Biochemist: The target is a bacterial TalC/MipB family fructose-6-phosphate aldolase: MHTLASQGIKTNVTLIFSVAQGLMAAKSGATYISPFVGQLDDGGNEGLKLIRDLRTVMDNYGFSTEIIASSLRTIKDVEEVAIASSHIAAIPEALIPSLWEHALTTEGIAQYTRDWGNMNGPT

The starting antibody Fv is: VH: EVQLVESGGGLMRPGGSLKLSCAASGFTFSDHGMSWVRQTPEKRLEWVAYISSKGRRIYYADTEKGRFTISRDNAKNTLYLQLSSLKIEDTAMYYCVRLGGSGGFIDYWGQGTSVTVSS VL: DIKMTQSPSSMYASLGERVTFTCKASQDVQQLVSWFQQRPGKSPKTLIYRASFLADGVPSRFSGSGSGQDYSLTISSLEYEDMGVYFCLQNLDYPYTFGGGTKLELK

Predicted starting complex, target first:
Amino acid sequence: MHTLASQGIKTNVTLIFSVAQGLMAAKSGATYISPFVGQLDDGGNEGLKLIRDLRTVMDNYGFSTEIIASSLRTIKDVEEVAIASSHIAAIPEALIPSLWEHALTTEGIAQYTRDWGNMNGPT
Amino acid sequence: EVQLVESGGGLMRPGGSLKLSCAASGFTFSDHGMSWVRQTPEKRLEWVAYISSKGRRIYYADTEKGRFTISRDNAKNTLYLQLSSLKIEDTAMYYCVRLGGSGGFIDYWGQGTSVTVSS
Amino acid sequence: DIKMTQSPSSMYASLGERVTFTCKASQDVQQLVSWFQQRPGKSPKTLIYRASFLADGVPSRFSGSGSGQDYSLTISSLEYEDMGVYFCLQNLDYPYTFGGGTKLELK
């Protein structure tokens, strides 16, 4: 990870389930970190809290690493991670029609979905 | 020790209804997401429904299309699956499963309860 | 839906043999893959989660590996109690989907 970042290569550390994992990835020079909100919630944890805590850590340490909130499953999830100050939201294709119906009021959220490599494709 | 005990299965005709229960013990039930998984007579495993630890999020497989309702009662440590408008293709062994770990993987399976739908 | 493909449907092996099961996903599932063993007449049992981690109480002869779309489960030395059907599962996104299973039979 660190070697790739030193060569100017953008990197995304996925499967972030804790603040410690996110911090280590950021200290290693990751361009993006991708916390998986849905899987955290499945296991009985609070994925939204992880988003808030990671953002606080990135800001406190002055890291340029950006958060891609991943494994979002509802329009409410998208809205909540935006409120929690995630930099980017990975939006499944299945949600895009519903988000389009909200697009005139929530269009800033949709503009953060730029790393398709980390998104779960809708079926 | 973690135990998941399903009940409420039986023989039904198409169009009937049945309510499955899963009694959980040996862990803090309200700290875990739960799912129902069924195994068809052909031995295929199919995910049916999911409910989050506090019941705020619920997802269903497309195949049941509004016919099934998952619920939980955290005070009674019990997971439910209401099966309605039953079809022959709903014939399966129904398993209660616990989701755990930070990655939300299935860590425990129940014994299963059998549902047979035939005319 | 993410399709998980297991092939072949049946496999024959001798005691003590190294056995490898394969599972291919229709897209990158980012190592969110679990493996289950179902012995005859029993409920499935979790062997491996997150592609390579052993579940509690699983013998060390079991191991998992893979990334992207390609995943495998290996038994380093087959024991009689290992007969049964082996399933993979992806839990990257709902609906969670299982492979069709591979039955392991004694040669």

Where do they meet?

Structural biologist: Around the target's helical Gln39 to Gly43, with Leu15, Phe17, Phe36 and Arg73 on loops. Antibody residues are marked heavy or light and numbered sequentially along each chain; unmarked residues are the target's. Nothing here has been made or assayed, so all structures and binding effects are predictions.

Biochemist: What does heavy H32L + G101K with light L92W do?

Structural biologist: Heavy His32 and Gly101 graze Gly43, and the light Leu92 backbone hydrogen-bonds to Gln39. Predicted binding is weaker. No reliable pose emerges, leaving the cause unclear.

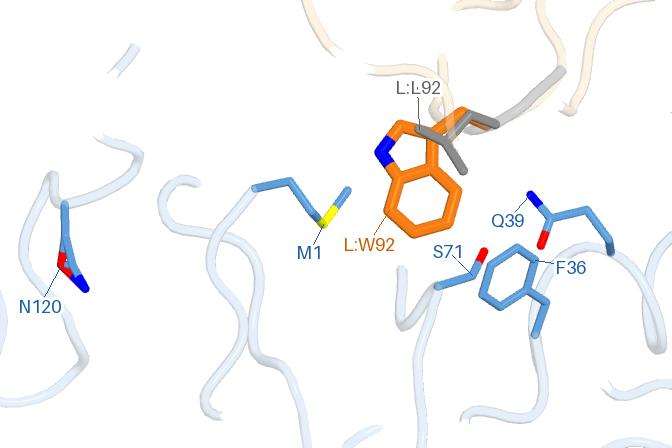
Light L92W near Phe36, Gln39 and Ser71, with the old side chain gray, the new orange and target residues blue. Throughout, dashed lines are the polar contacts of just the one model drawn; only those that persist from model to model count as bonds in the text.

Biochemist: And heavy H32L + G100S + G101K?

Structural biologist: All three original residues brush Gly43. The combination is predicted to be harmless. Heavy Lys101 packs against Asn45 and bonds to it through its backbone, but two hydrogen bonds to Asp42 disappear, perhaps cancelling the benefit.

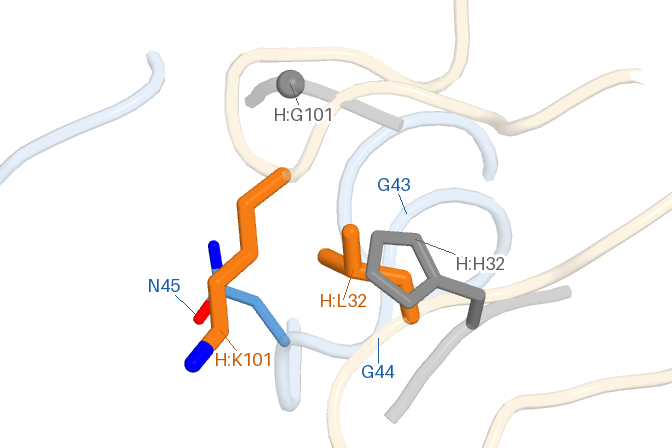
Heavy G101K and H32L beside Gly43, Gly44 and Asn45.

Biochemist: What about heavy K54D + G100S with light L92W?

Structural biologist: Heavy Lys54 has no steady contact, heavy Gly100 skims Gly43, and light Leu92 bonds to Gln39. This is a predicted gain and becomes the best design so far. Light Trp92 keeps that backbone bond and lays its broad ring against Phe36 and Ser71. The packing plausibly helps, though the same swap loses with different partners in the first trial.

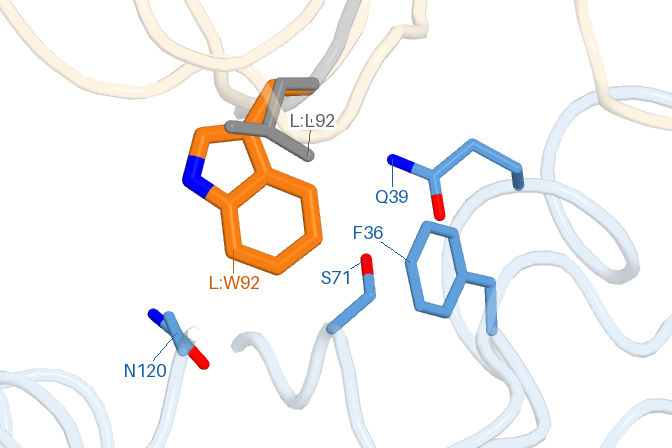
Light L92W with Phe36, Gln39 and Ser71.

Biochemist: From there, heavy Y59L + S102V with light Y94N?

Structural biologist: Heavy Tyr59 grazes Arg73 and heavy Ser102 grazes Phe17, while light Tyr94 hydrogen-bonds to Asp42 and packs against it and Arg73. The swaps are predicted to be harmful. Heavy Val102 packs on Phe17, but light Asn94 hardly reaches Arg73 and loses Asp42, probably because it is too short.

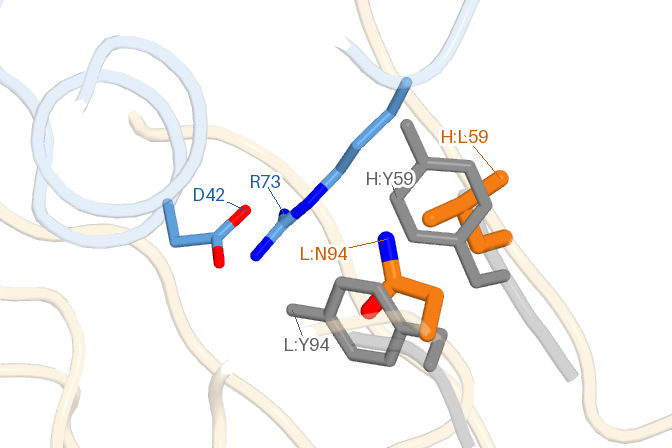
Light Y94N and heavy Y59L near Asp42 and Arg73.

Biochemist: Heavy Y50W + G103R with light Y94T?

Structural biologist: Both tyrosines rest against Asp42, and heavy Gly103 brushes Phe17 and Gln39. Predicted binding is far weaker. There is no dependable pose to inspect, but disturbing two supports for Asp42 could contribute.

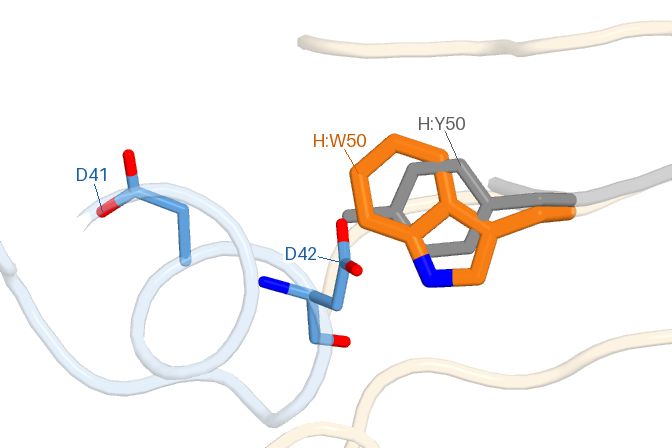
Heavy Y50W near Asp41 and Asp42, overlaid on the earlier design's pose.

Biochemist: How about light D28E + L32G + R50W?

Structural biologist: Light Asp28 skims Asn120, light Leu32 packs against Leu15, Phe36 and Gln39, and light Arg50 lies on Phe17. Predicted binding is essentially unchanged, so the swaps are not kept. Light Gly32 loses contact, but light Trp50 covers all four of the latter residues, apparently filling the vacancy.

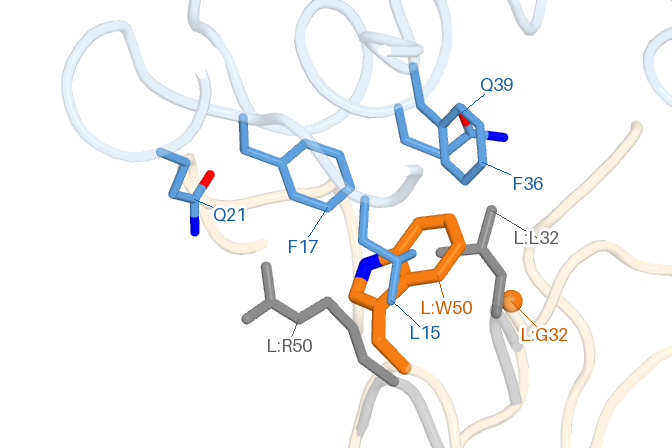
Light R50W and L32G with Leu15, Phe17, Phe36 and Gln39.

Biochemist: Heavy Y59W with light R50M?

Structural biologist: Heavy Tyr59 only just meets Arg73, and light Arg50 leans on Phe17. The pair is predicted to be harmless, without displacing the best design so far. Heavy Trp59 has no steady contact. Light Met50 still packs on Phe17, suggesting that bulk matters more than charge there.

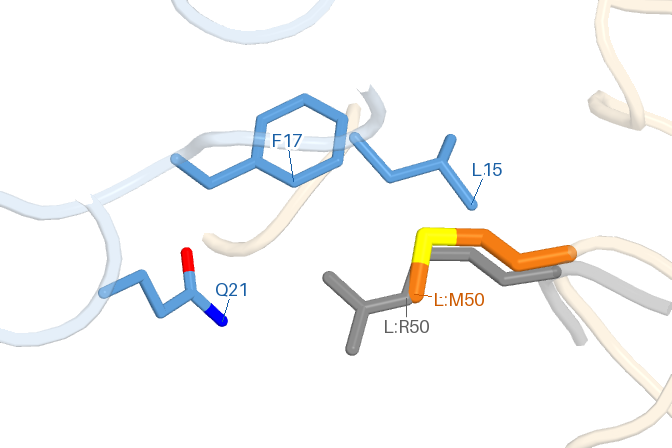
Light R50M near Leu15, Phe17 and Gln21.

Biochemist: What happens with heavy D54K + S100G and light Q30M?

Structural biologist: Heavy Asp54 makes no lasting contact, heavy Ser100 grazes Gly43, and light Gln30 packs against Phe36. The result is a predicted loss. Light Met30 adds packing on Thr14, while heavy Gly101 loses a backbone bond to Asn45. Light Trp92 remains, so the two reverted heavy positions may have contributed to the earlier gain.

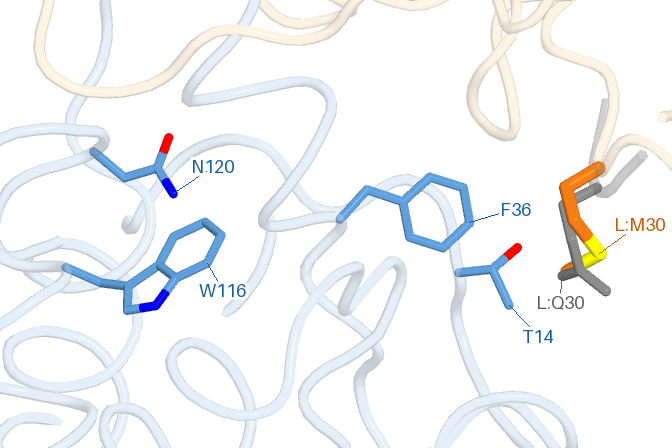
Light Q30M near Thr14 and Phe36.

Biochemist: And heavy R56D + G101K?

Structural biologist: Heavy Arg56 has no steady partner, and the heavy Gly101 backbone bonds to Asn45. Predicted binding is stronger, and both swaps carry forward. Heavy Asp56 stays out of contact and heavy Lys101 merely brushes Leu40, Gly43 and Gly44. However, heavy Ser53 and Asp54 now hydrogen-bond to Asn45, and heavy Tyr50 to the Asp42 backbone, so the benefit may be indirect.

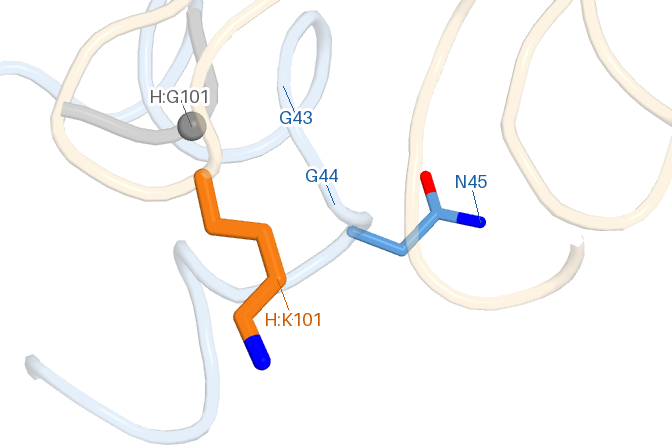
Heavy G101K beside Gly43, Gly44 and Asn45.

Biochemist: Next, heavy S52P + S102R with light Y96P?

Structural biologist: Heavy Ser52 skims Asn45, heavy Ser102 skims Phe17 and Leu40, and light Tyr96 hydrogen-bonds to Asp42 and Arg73. Together they are predicted to be harmful. Both prolines lose contact, and heavy Ser53 and Asp54 release Asn45. Proline has no hydrogen-bonding side chain and restricts the backbone, which could explain both effects.

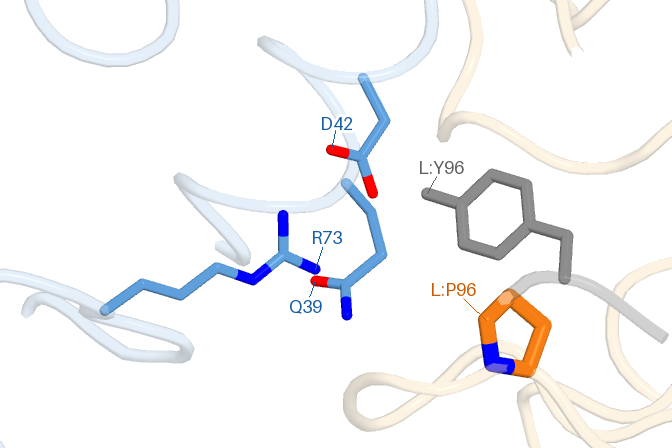
Light Y96P near Gln39, Asp42 and Arg73.

Biochemist: Heavy Y50K + R57K + S100L?

Structural biologist: Heavy Tyr50 packs on Asp42 and bonds to the Asp41 and Asp42 backbones. Heavy Arg57 forms a salt bridge with Asp41, and heavy Ser100 grazes Gly43. The predicted loss is large. Heavy Lys50 pairs with Asp42, and heavy Lys57 with Asp41 and Asp77. Those salt bridges apparently cannot replace the tyrosine's hydrogen bonds and those from heavy Ser53 and Asp54 to Asn45, which also vanish.

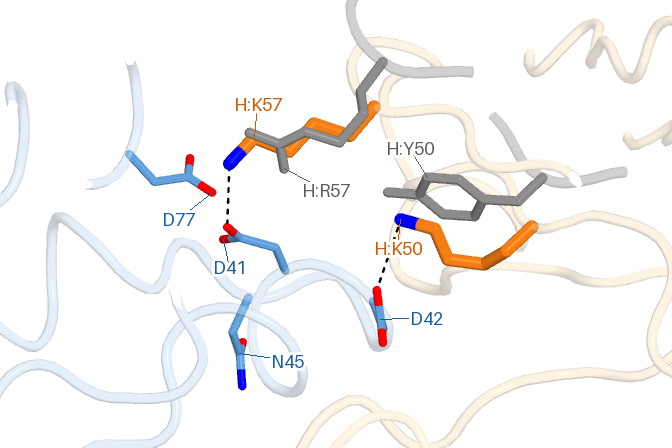
Heavy R57K and Y50K with Asp41, Asp42, Asn45 and Asp77.

Biochemist: What of heavy H32L + D54N + G104N?

Structural biologist: Heavy His32 brushes Gly43, heavy Asp54 bonds to Asn45, and heavy Gly104 bonds backbone to backbone with Gln39. Predicted binding is much weaker, and the pose is uncertain. A side chain at heavy 104 might crowd that close approach, but nothing isolates it.

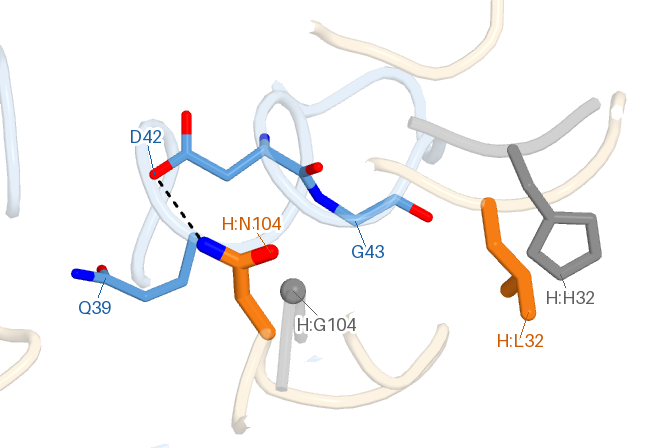
Heavy G104N and H32L near Gln39, Asp42 and Gly43.

Biochemist: Heavy D54G + S102N with light L32P?

Structural biologist: Heavy Asp54 holds Asn45, heavy Ser102 grazes Phe17 and Leu40, and light Leu32 packs against Leu15, Phe17, Phe36 and Gln39. Here predicted binding is weaker. Light Pro32 keeps all but Phe17, while heavy positions 53 and 54 lose their bonds to Asn45, a plausible cost.

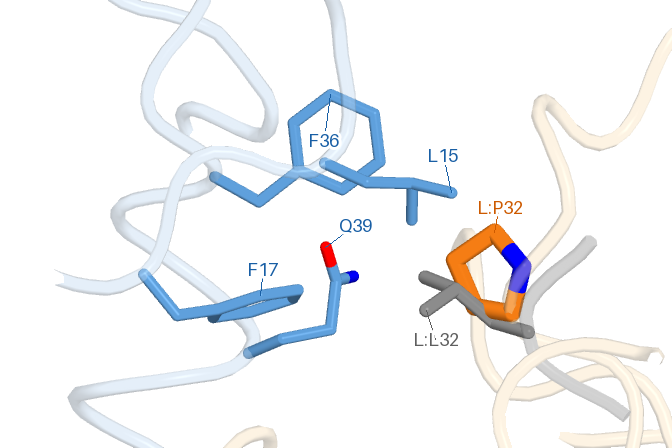
Light L32P with Leu15, Phe17, Phe36 and Gln39.

Biochemist: And heavy S100Y with light N91D + Y96R?

Structural biologist: Heavy Ser100 skims Gly43, the light Asn91 backbone bonds to Gln39, and light Tyr96 bonds to Asp42 and Arg73. The set is predicted to be helpful and becomes the best design so far. The contacts at heavy 100 and light 91 persist. Light Arg96 forms a salt bridge with Asp42, and heavy Lys101 gains one with Glu46. These charge pairs probably outweigh any repulsion between light Arg96 and nearby Arg73.

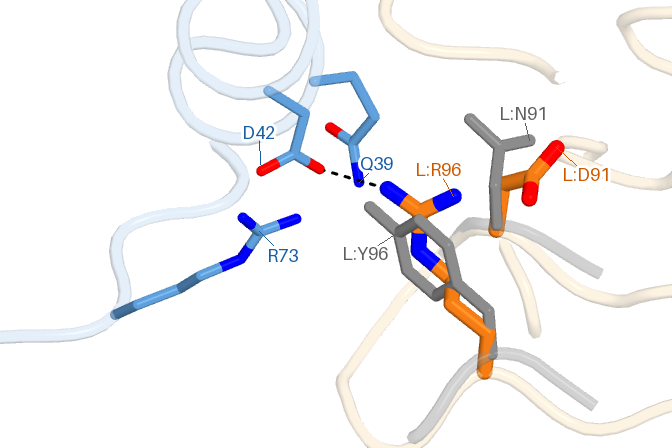
Light Y96R and N91D with Gln39, Asp42 and Arg73.

Biochemist: Heavy H32N + D54K + K101Y?

Structural biologist: Heavy His32 grazes Gly43 and heavy Asp54 bonds to Asn45. Heavy Lys101 pairs with Glu46 and bonds backbone to backbone with Gly44. A large predicted loss follows. The pose shifts, and heavy Tyr101 bonds to the Asn45 backbone instead. Losing Glu46, along with the Asn45 bonds from heavy positions 53, 54 and 57, likely contributes.

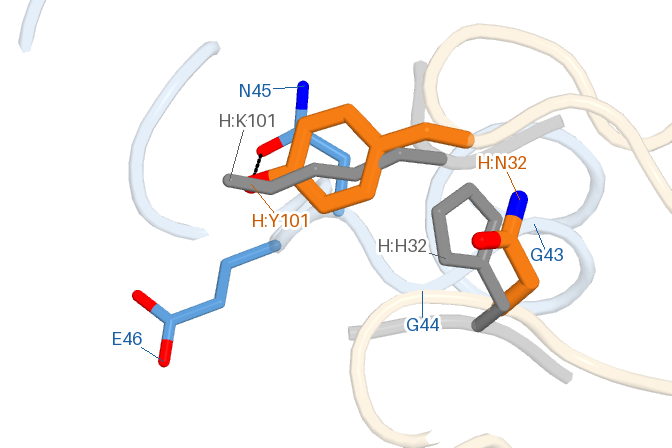
Heavy K101Y and H32N beside Gly43, Gly44, Asn45 and Glu46.

Biochemist: Heavy K101Y with light W92L?

Structural biologist: Heavy Lys101 engages Gly44 and Glu46, while light Trp92 covers Phe36 and Ser71 and bonds to Gln39. Predicted binding is far weaker. No trustworthy pose results, though removing both a salt bridge and aromatic packing is a reasonable explanation.

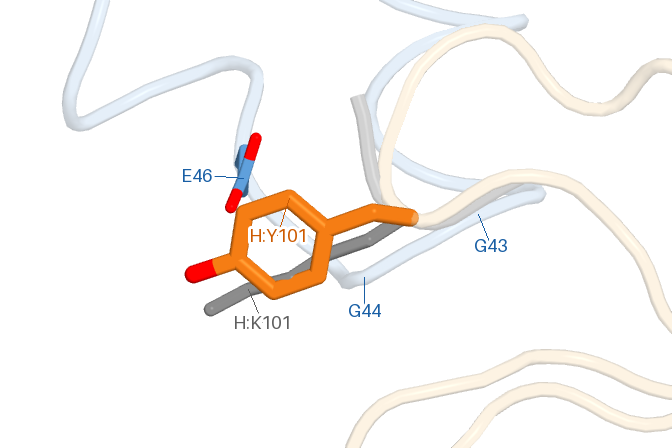
Heavy K101Y near Gly43, Gly44 and Glu46, overlaid on the earlier design's pose.

Biochemist: Which design is best overall?

Structural biologist: The one carrying heavy K54D + R56D + G100Y + G101K and light N91D + L92W + Y96R. Its predicted binding is far stronger than the start's, with a confidently modelled interface: VH: EVQLVESGGGLMRPGGSLKLSCAASGFTFSDHGMSWVRQTPEKRLEWVAYISSDGDRIYYADTEKGRFTISRDNAKNTLYLQLSSLKIEDTAMYYCVRLYKSGGFIDYWGQGTSVTVSS VL: DIKMTQSPSSMYASLGERVTFTCKASQDVQQLVSWFQQRPGKSPKTLIYRASFLADGVPSRFSGSGSGQDYSLTISSLEYEDMGVYFCLQDWDYPRTFGGGTKLELK

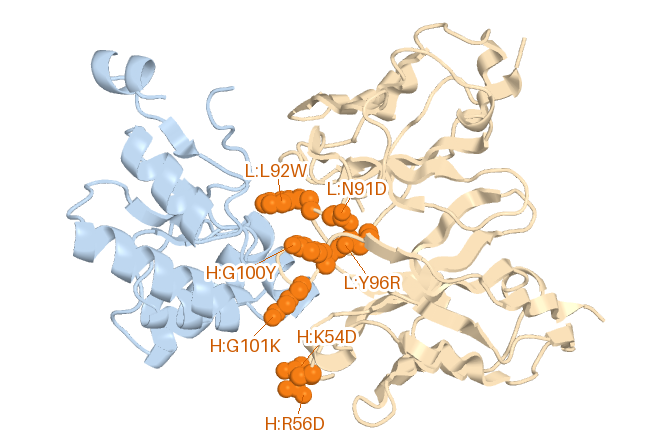
The final complex, with the target pale blue, the binder pale orange and side chains differing from the start as orange spheres.

Biochemist: So what does this target want?

Structural biologist: The predictions favor surrounding Asp42 with tyrosines at heavy 50 and light 94 and arginines at heavy 57 and light 96. Asn45 suits small hydrogen-bonding side chains, heavy Ser53 and Asp54, and Glu46 suits the long, positive heavy Lys101. Gln39 is held by the backbones of heavy Gly104 and light 91 and 92. The Leu15, Phe17 and Phe36 patch wants hydrophobic bulk, from light Trp92 and from light 32 or 50, with some latitude between those two.

The predictions disfavor shrinking light Tyr94, replacing heavy Tyr50 or Asp54, putting tyrosine at heavy 101, and the loop prolines tried here. Added salt bridges alone do not ensure a predicted gain. Since every trial combines swaps, these preferences for individual positions remain inferences.